# Substitutions in a minibinder against a Planctomycetia carrier domain-containing protein

The target was a carrier domain-containing protein from Planctomycetia.

Target sequence, possibly a single domain: MRTTDELLEALGNVVRQTFPDRDFPDSVDLDTRAFGDLGLASIDLVVLAERLDAHFGRRLPFGVFLKGLRDRGAEDLSLGDLVAFLQQHAG

Starting binder sequence: MSRRERRLRLIREYAEKLEEAFRRGDPEAIIDFALELLFELADDVSDEDLDDFFSAIARAARLMKTEGDIREGYELIVEALRRLARLDQ

Backbone model:
């Protein structure tokens, strides 16, 4: 139902709505990193996860998502990682 | 050695770190320590229990960051630690 481009747009909108006082890039792409490019702290990512649950109307398995990141040695995550996760679990 | 023994040791260790972060009013440290514990336990608990723990962390983060309710957020995480301690009982 939702395409990668539609999910990326929704994700960008949710990020901007969650942190309205922050100066984010006008556009984001699948390679945009949450910590390195958007400057989010860990607490911000966790707040964002709750907002994504609200946006999609269901509890998404973010604990498992984070475990997957740790298992592959990732120090950051991309919006592409989130889009793939949302495609699998949100809709 | 034992997954249960490791889990209880980690919970006790992180409960101390969380209390110290709470006493200094540091919600970012509270969330950082809770996430560290989540990563340490990721192989020791079921996916459902891991997601339940993350959900508690997320509610606490919202309370502390968005509403300024640091005590309430801290208490949610402590209660989640108690649930993790009771697994398999």
């Amino acid at each position: 139902m939702r395409t990668t481009d539609e999910l990326l747009e929704a994700l960008g909108n949710v990020v901007r709505q969650t942190f309205p006082d922050r100066d984010f890039p006008d556009s984001v792409d699948l390679d945009t990193r949450a910590f390195g490019d958007l400057g989010l702290a860990s607490i911000d990512l966790v707040v964002l996860a709750e907002r994504l649950d609200a946006h999609f109307g269901r509890r998404l398995p973010f604990g498992v998502f984070l475990k997957g990141l740790r298992d592959r040695g990732a120090e950051d995550l991309s919006l592409g990682d989130l889009v793939a996760f949302l495609q699998q679990h949100a809709g | 050695m034992s997954r249960r023994e490791r889990r209880l040791r980690l919970i006790r260790e992180y409960a101390e770190k969380l209390e110290e972060a709470f006493r200094r009013g540091d919600p970012e440290a509270i969330i950082d320590f809770a996430l560290e514990l989540l990563f340490e336990l990721a192989d020791d608990v079921s996916d459902e229990d891991l997601d339940d723990f993350f959900s508690a962390i997320a509610r606490a983060a919202r309370l502390m960051k968005t509403e300024g309710d640091i005590r309430e957020g801290y208490e949610l995480i402590v209660e989640a630690l108690r649930r993790l301690a009771r697994l398999d009982q």

All structures described here, and every gain, loss or lack of change in binding, were computational estimates rather than measurements.

## D51N and R62Y

With D51N and R62Y, predicted affinity rose, and this design became the baseline. Binder Asn51 kept the aspartate's packing against target Pro61 and its hydrogen bonds to the backbone of Gly63 and Val64. Binder Tyr62 gave up a salt bridge to target Glu50 but lay against both Glu50 and Arg51. That broader contact may have helped, although neither substitution was tested alone.

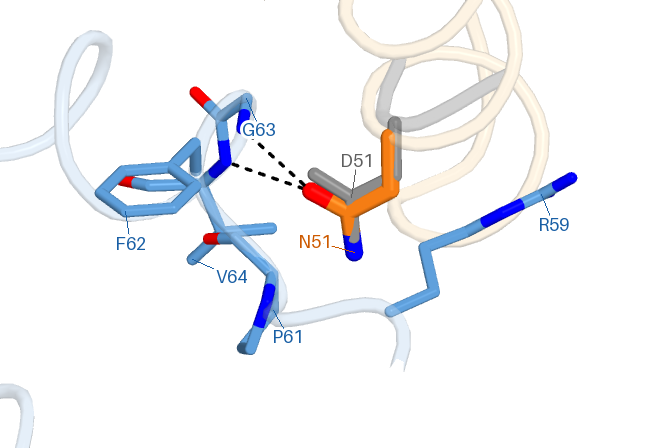
D51N, with the old side chain in gray, the new one in orange, and target residues including Pro61, Gly63 and Val64 in blue. In every panel, a dashed line is a polar contact in that particular model; a bond that most other predictions lack is treated as absent in the text.

## E28K and F39Y

The substitutions E28K and F39Y lowered predicted affinity. Binder Glu28 had rested against target Ile43, which the lysine only grazed. Binder Tyr39 still met target Leu66 and Arg70, but the backbone hydrogen bond to Arg70 disappeared. Either loss could have contributed.

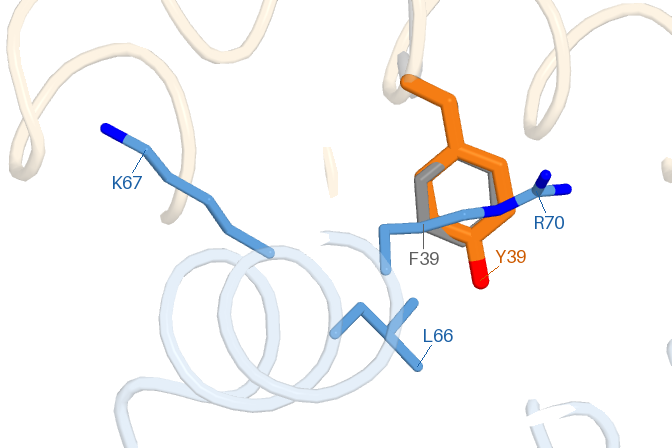
F39Y beside target Leu66, Lys67 and Arg70.

## I31S and D32A

A design carrying I31S and D32A was less likely to bind, by the model. Binder Ser31 still reached target Ile43, while Ala32 lost the aspartate's faint contact with target Ser42. A small polar serine was plausibly a poorer partner than isoleucine for this hydrophobic surface.

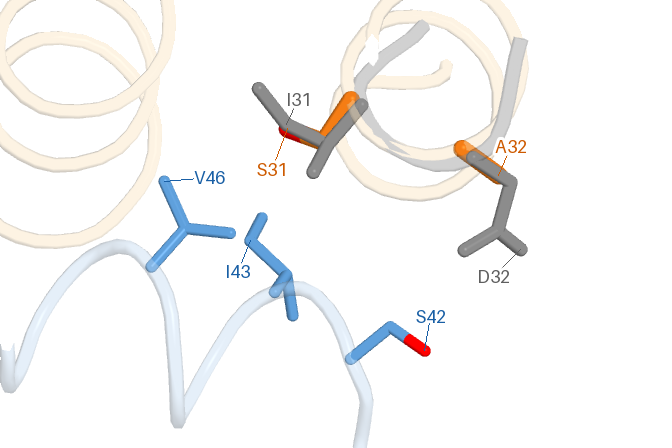
I31S and D32A near target Ser42, Ile43 and Val46.

## L50N and R59G

Combining L50N with R59G made predicted affinity fall sharply. Binder Leu50 had covered target Gly63 and Lys67; asparagine hydrogen-bonded to the Gly63 backbone but no longer reached Lys67, which gained a salt bridge to binder Asp47. Binder position 59 only brushed target Glu50 before and after. Lost hydrophobic packing, or a helix destabilized by glycine, could explain the fall.

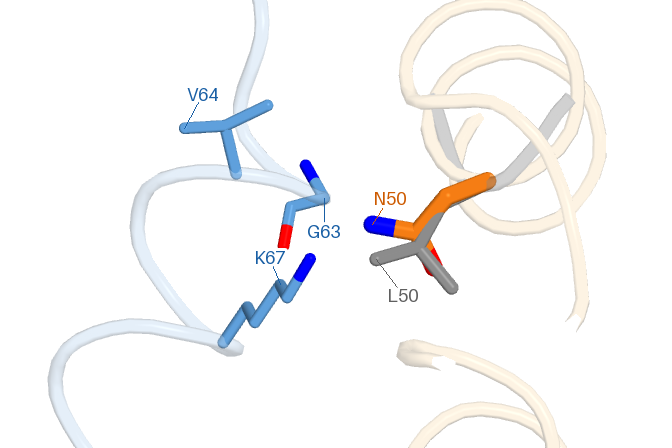
L50N with target Gly63, Val64 and Lys67.

## D43H and A58L

D43H and A58L together produced a large drop in predicted affinity. Binder His43 exchanged salt bridges to target Lys67 and Arg70 for a hydrogen bond to Asp71. Binder Leu58 reached target Ala49 as well as Glu50. Despite gains elsewhere, binder Phe39 lost its backbone hydrogen bond to target Arg70, and binder Tyr62 parted from target Arg51. The missing charge or the added bulk may have been responsible.

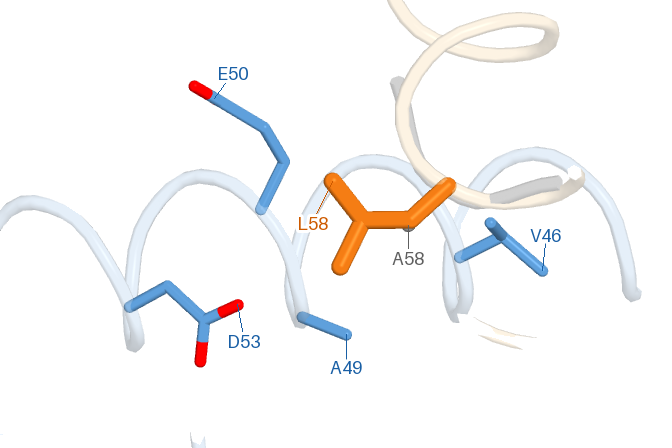
A58L among target Val46, Ala49, Glu50 and Asp53.

## D32L and F54Y

With D32L and F54Y, the model found binding far less likely. Binder Leu32 had no stable target contact, and Tyr54 met the same target residues as phenylalanine: Val46, Ala49, Phe62, Gly63 and Leu66. Binder Tyr62 lost contact with target Arg51. These changes hardly explained so large an effect, though burying a hydroxyl in a nonpolar patch may have been costly.

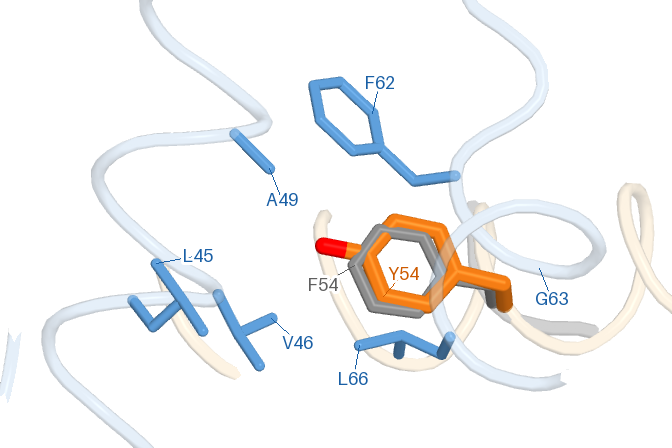
F54Y against target Val46, Ala49, Phe62 and Leu66.

## A42Y and N51V

Introducing A42Y and N51V cut predicted affinity steeply. Binder Val51 lay against target Arg59, losing Pro61 and the hydrogen bonds to Gly63 and Val64. Binder Tyr42 lost the backbone hydrogen bond to target Lys67, and binder Asp43 lost its salt bridges. The damage to polar contacts thus extended beyond the substituted positions.

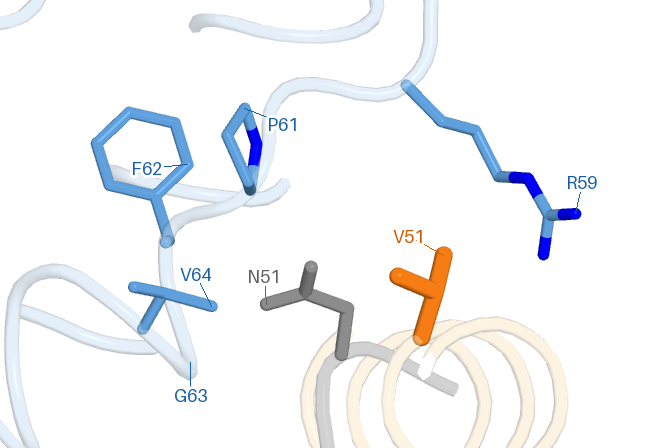
N51V near target Arg59, Pro61, Gly63 and Val64.

## N51A and F54W

The design with N51A and F54W was much less likely to bind, by the model. Binder Ala51 could not supply the side-chain hydrogen bonds to target Gly63 and Val64. Binder Trp54 kept the phenylalanine's partners, but its bulk may have shifted the neighbouring helix, where binder Phe39, Ala42 and Asp43 lost polar contacts with target Lys67 or Arg70.

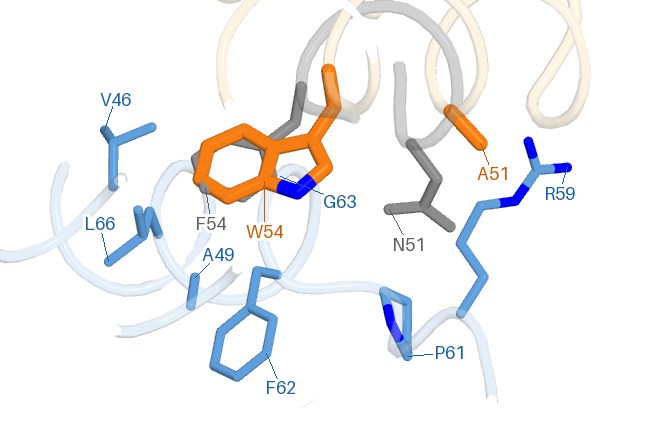
F54W and N51A with target Val46, Arg59, Pro61, Phe62 and Leu66.

## D32M and N51H

After D32M and N51H, predicted affinity fell far below the baseline. Binder Met32 gained packing against target Ser42. Binder His51 stayed against target Pro61 but hydrogen-bonded to Arg59 instead of the Gly63 and Val64 backbone. This suggested that a bond to a flexible side chain was a poor replacement for bonds to the exposed start of a helix.

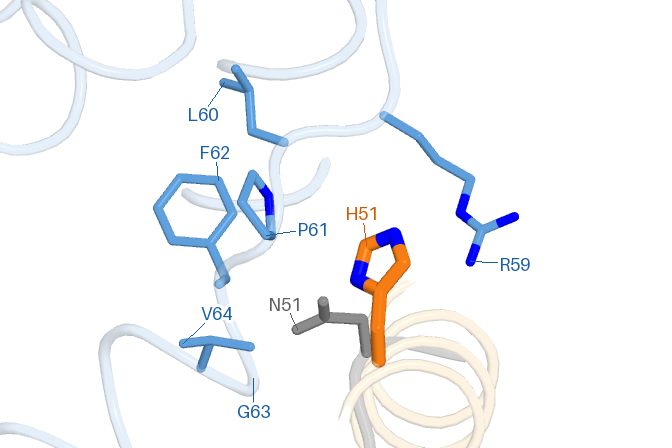
N51H beside target Arg59, Pro61, Gly63 and Val64.

## N51D and F54K

Pairing N51D with F54K greatly reduced predicted affinity. The binder could not be placed reliably, so contacts could not be compared. Because binder Asp51 had been accommodated in the starting design, the likelier cause was a charged lysine facing the target's hydrophobic patch.

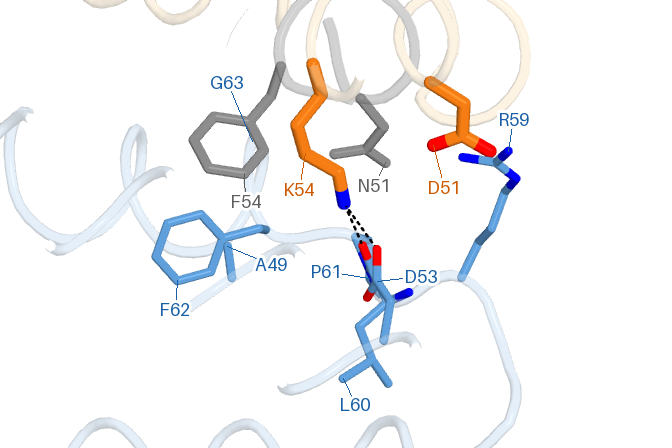
F54K and N51D with target Ala49, Asp53, Arg59, Pro61 and Phe62.

## F54L and K65R

F54L and K65R left predicted affinity about the same and were not carried forward. Binder Leu54 kept target Phe62, Gly63 and Leu66 but lost Ala49 and Val46, the latter now met by binder Ala58. Binder Arg65 preserved the salt bridge to target Asp44 while losing Val47. A smaller hydrophobic residue at binder position 54 appeared tolerable in this combination.

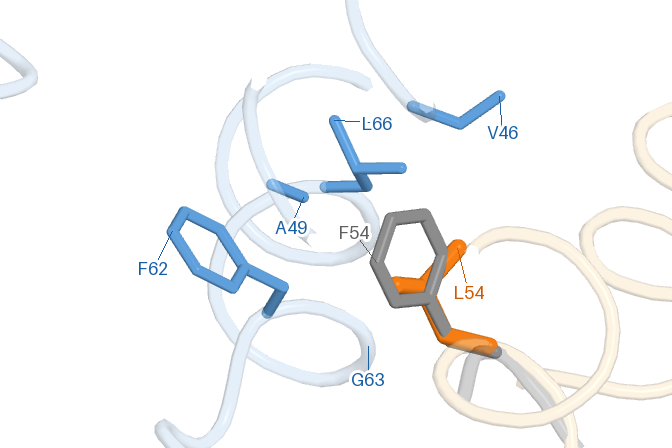
F54L facing target Val46, Ala49, Phe62, Gly63 and Leu66.

## L38F and I57L

L38F and I57L raised predicted affinity, and both joined the baseline. Binder Leu38 had made no lasting target contact, whereas Phe38 reached target Gly63 and Leu66. Binder position 57 only skimmed target Val46 with either side chain. The contacts pointed to wider hydrophobic coverage beside binder Phe54, although the two substitutions were not separated.

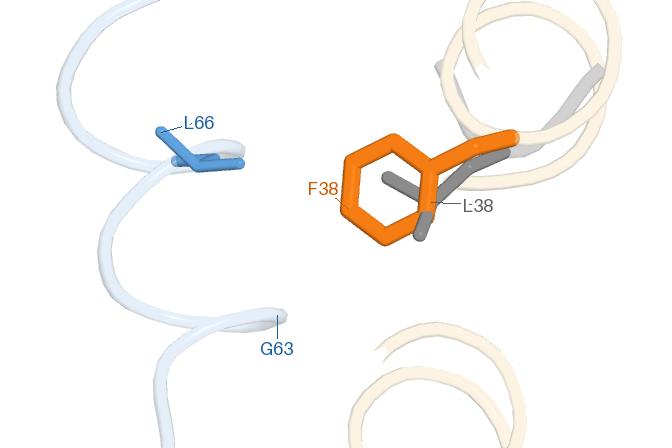
L38F next to target Gly63 and Leu66.

## D32Y and F54I

With D32Y and F54I, predicted affinity fell relative to the new baseline. Binder Tyr32 found no steady partner, and Ile54 lost target Val46 and Ala49. Leucine had lost these too without an evident penalty, so isoleucine's branching may have mattered, as may the lost links from binder Asp43 to target Lys67 and binder Leu50 to target Gly63.

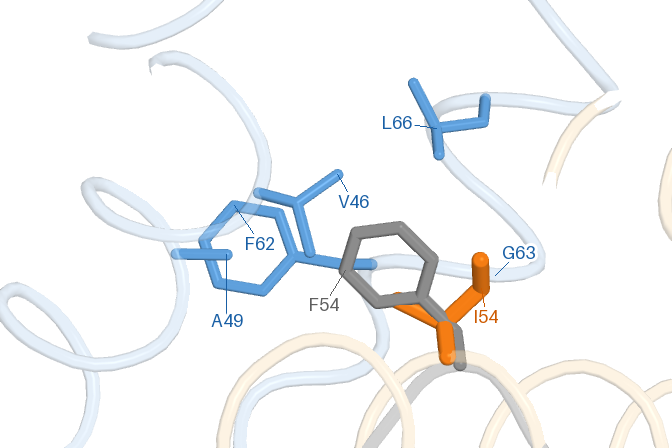
F54I among target Val46, Ala49, Phe62, Gly63 and Leu66.

## D32G and A61G

The design with D32G and A61G was about as likely to bind, by the model, and the baseline was retained. Binder Gly61 replaced packing against target Val46 with glancing contacts, Gly32 had no steady contact, and binder Arg59 settled against target Glu50. Neither removed side chain seemed essential.

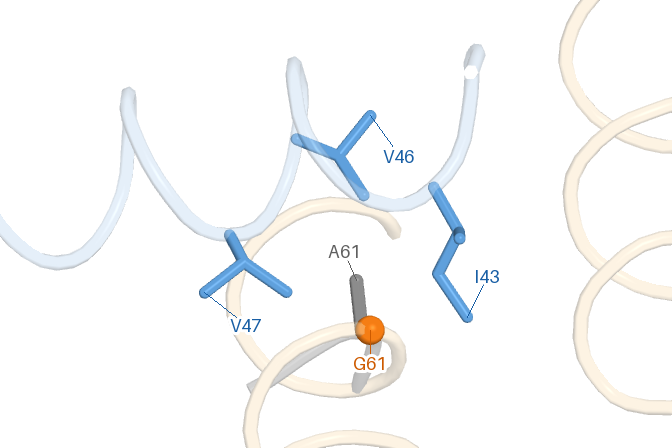
A61G opposite target Ile43, Val46 and Val47.

## L50A and A61L

L50A with A61L brought a steep fall in predicted affinity. Binder Ala50 lost target Lys67, as Asn50 had. Binder Leu61 added contact with target Ile43, but the interface rearranged: binder Ile31 and Leu35 left target Val46, and binder Phe38 exchanged target Gly63 for Lys67. A gap at one substituted position and crowding at the other were both plausible.

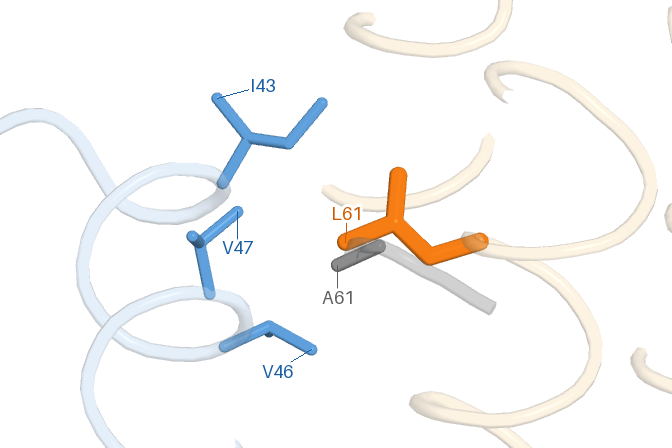
A61L beside target Ile43, Val46 and Val47.

## L57I and K65E

Substituting L57I and K65E made binding less likely, by the model. Binder Ile57 remained marginal to target Val46, which lost contact with binder Ile31. Binder Glu65 kept the packing against target Ile43 and Val47 and removed a like-charge pairing with Arg22, but forfeited the salt bridge to Asp44. That bridge may have mattered more, though the reversion at 57 could also have contributed.

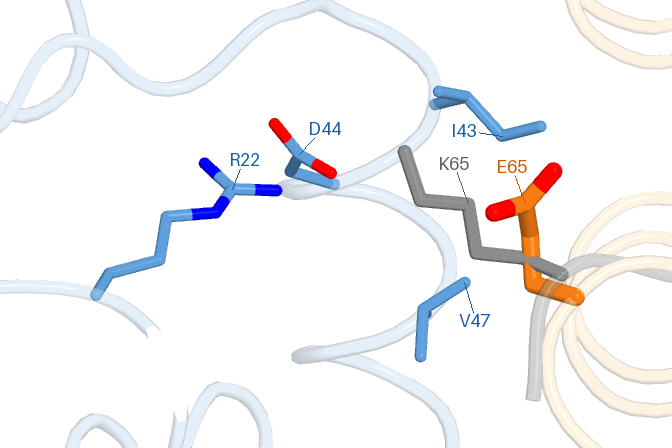
K65E with target Arg22, Ile43, Asp44 and Val47.

## L38F, D51N, I57L and R62Y together

The best design carried L38F, D51N, I57L and R62Y, with higher predicted affinity than the start and a confidently modelled interface.

Final binder sequence: MSRRERRLRLIREYAEKLEEAFRRGDPEAIIDFALELFFELADDVSDEDLNDFFSALARAAYLMKTEGDIREGYELIVEALRRLARLDQ

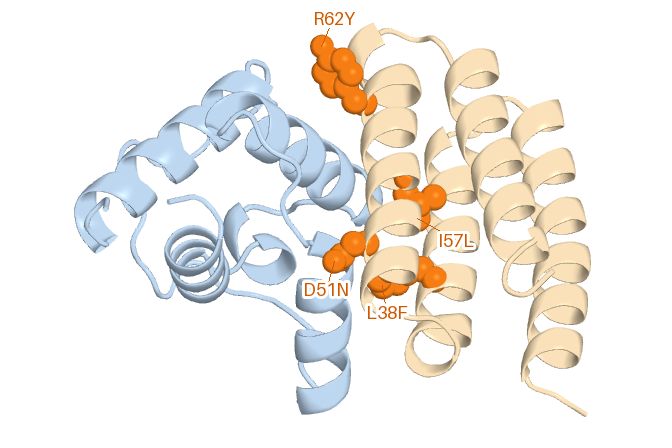
The final complex, with the target in pale blue, the binder in pale orange and side chains that differ from the start as orange spheres.

Because substitutions came in pairs, preferences at single positions remained inferences. The predictions favored hydrophobic coverage of target Val46, Ala49, Phe62, Gly63 and Leu66, centred on binder Phe54 and flanked by Phe38 and Leu50, with binder Ile31 and Leu35 covering the region of target Ile43 and Val46.

Around this core, they favored asparagine at binder position 51, which, like aspartate, bonded to the backbone of target Gly63 and Val64. They also favored binder Asp43 opposite target Lys67 and Arg70, binder Phe39 against target Leu66 and Arg70, binder Tyr62 across target Glu50 and Arg51, and a positive residue at binder position 65 facing target Asp44.

In the binder, the predictions argued against polar, charged or oversized residues at 54, valine, alanine or histidine at 51, small or polar residues at 31 and 50, and leucine in place of alanine at 58 and 61.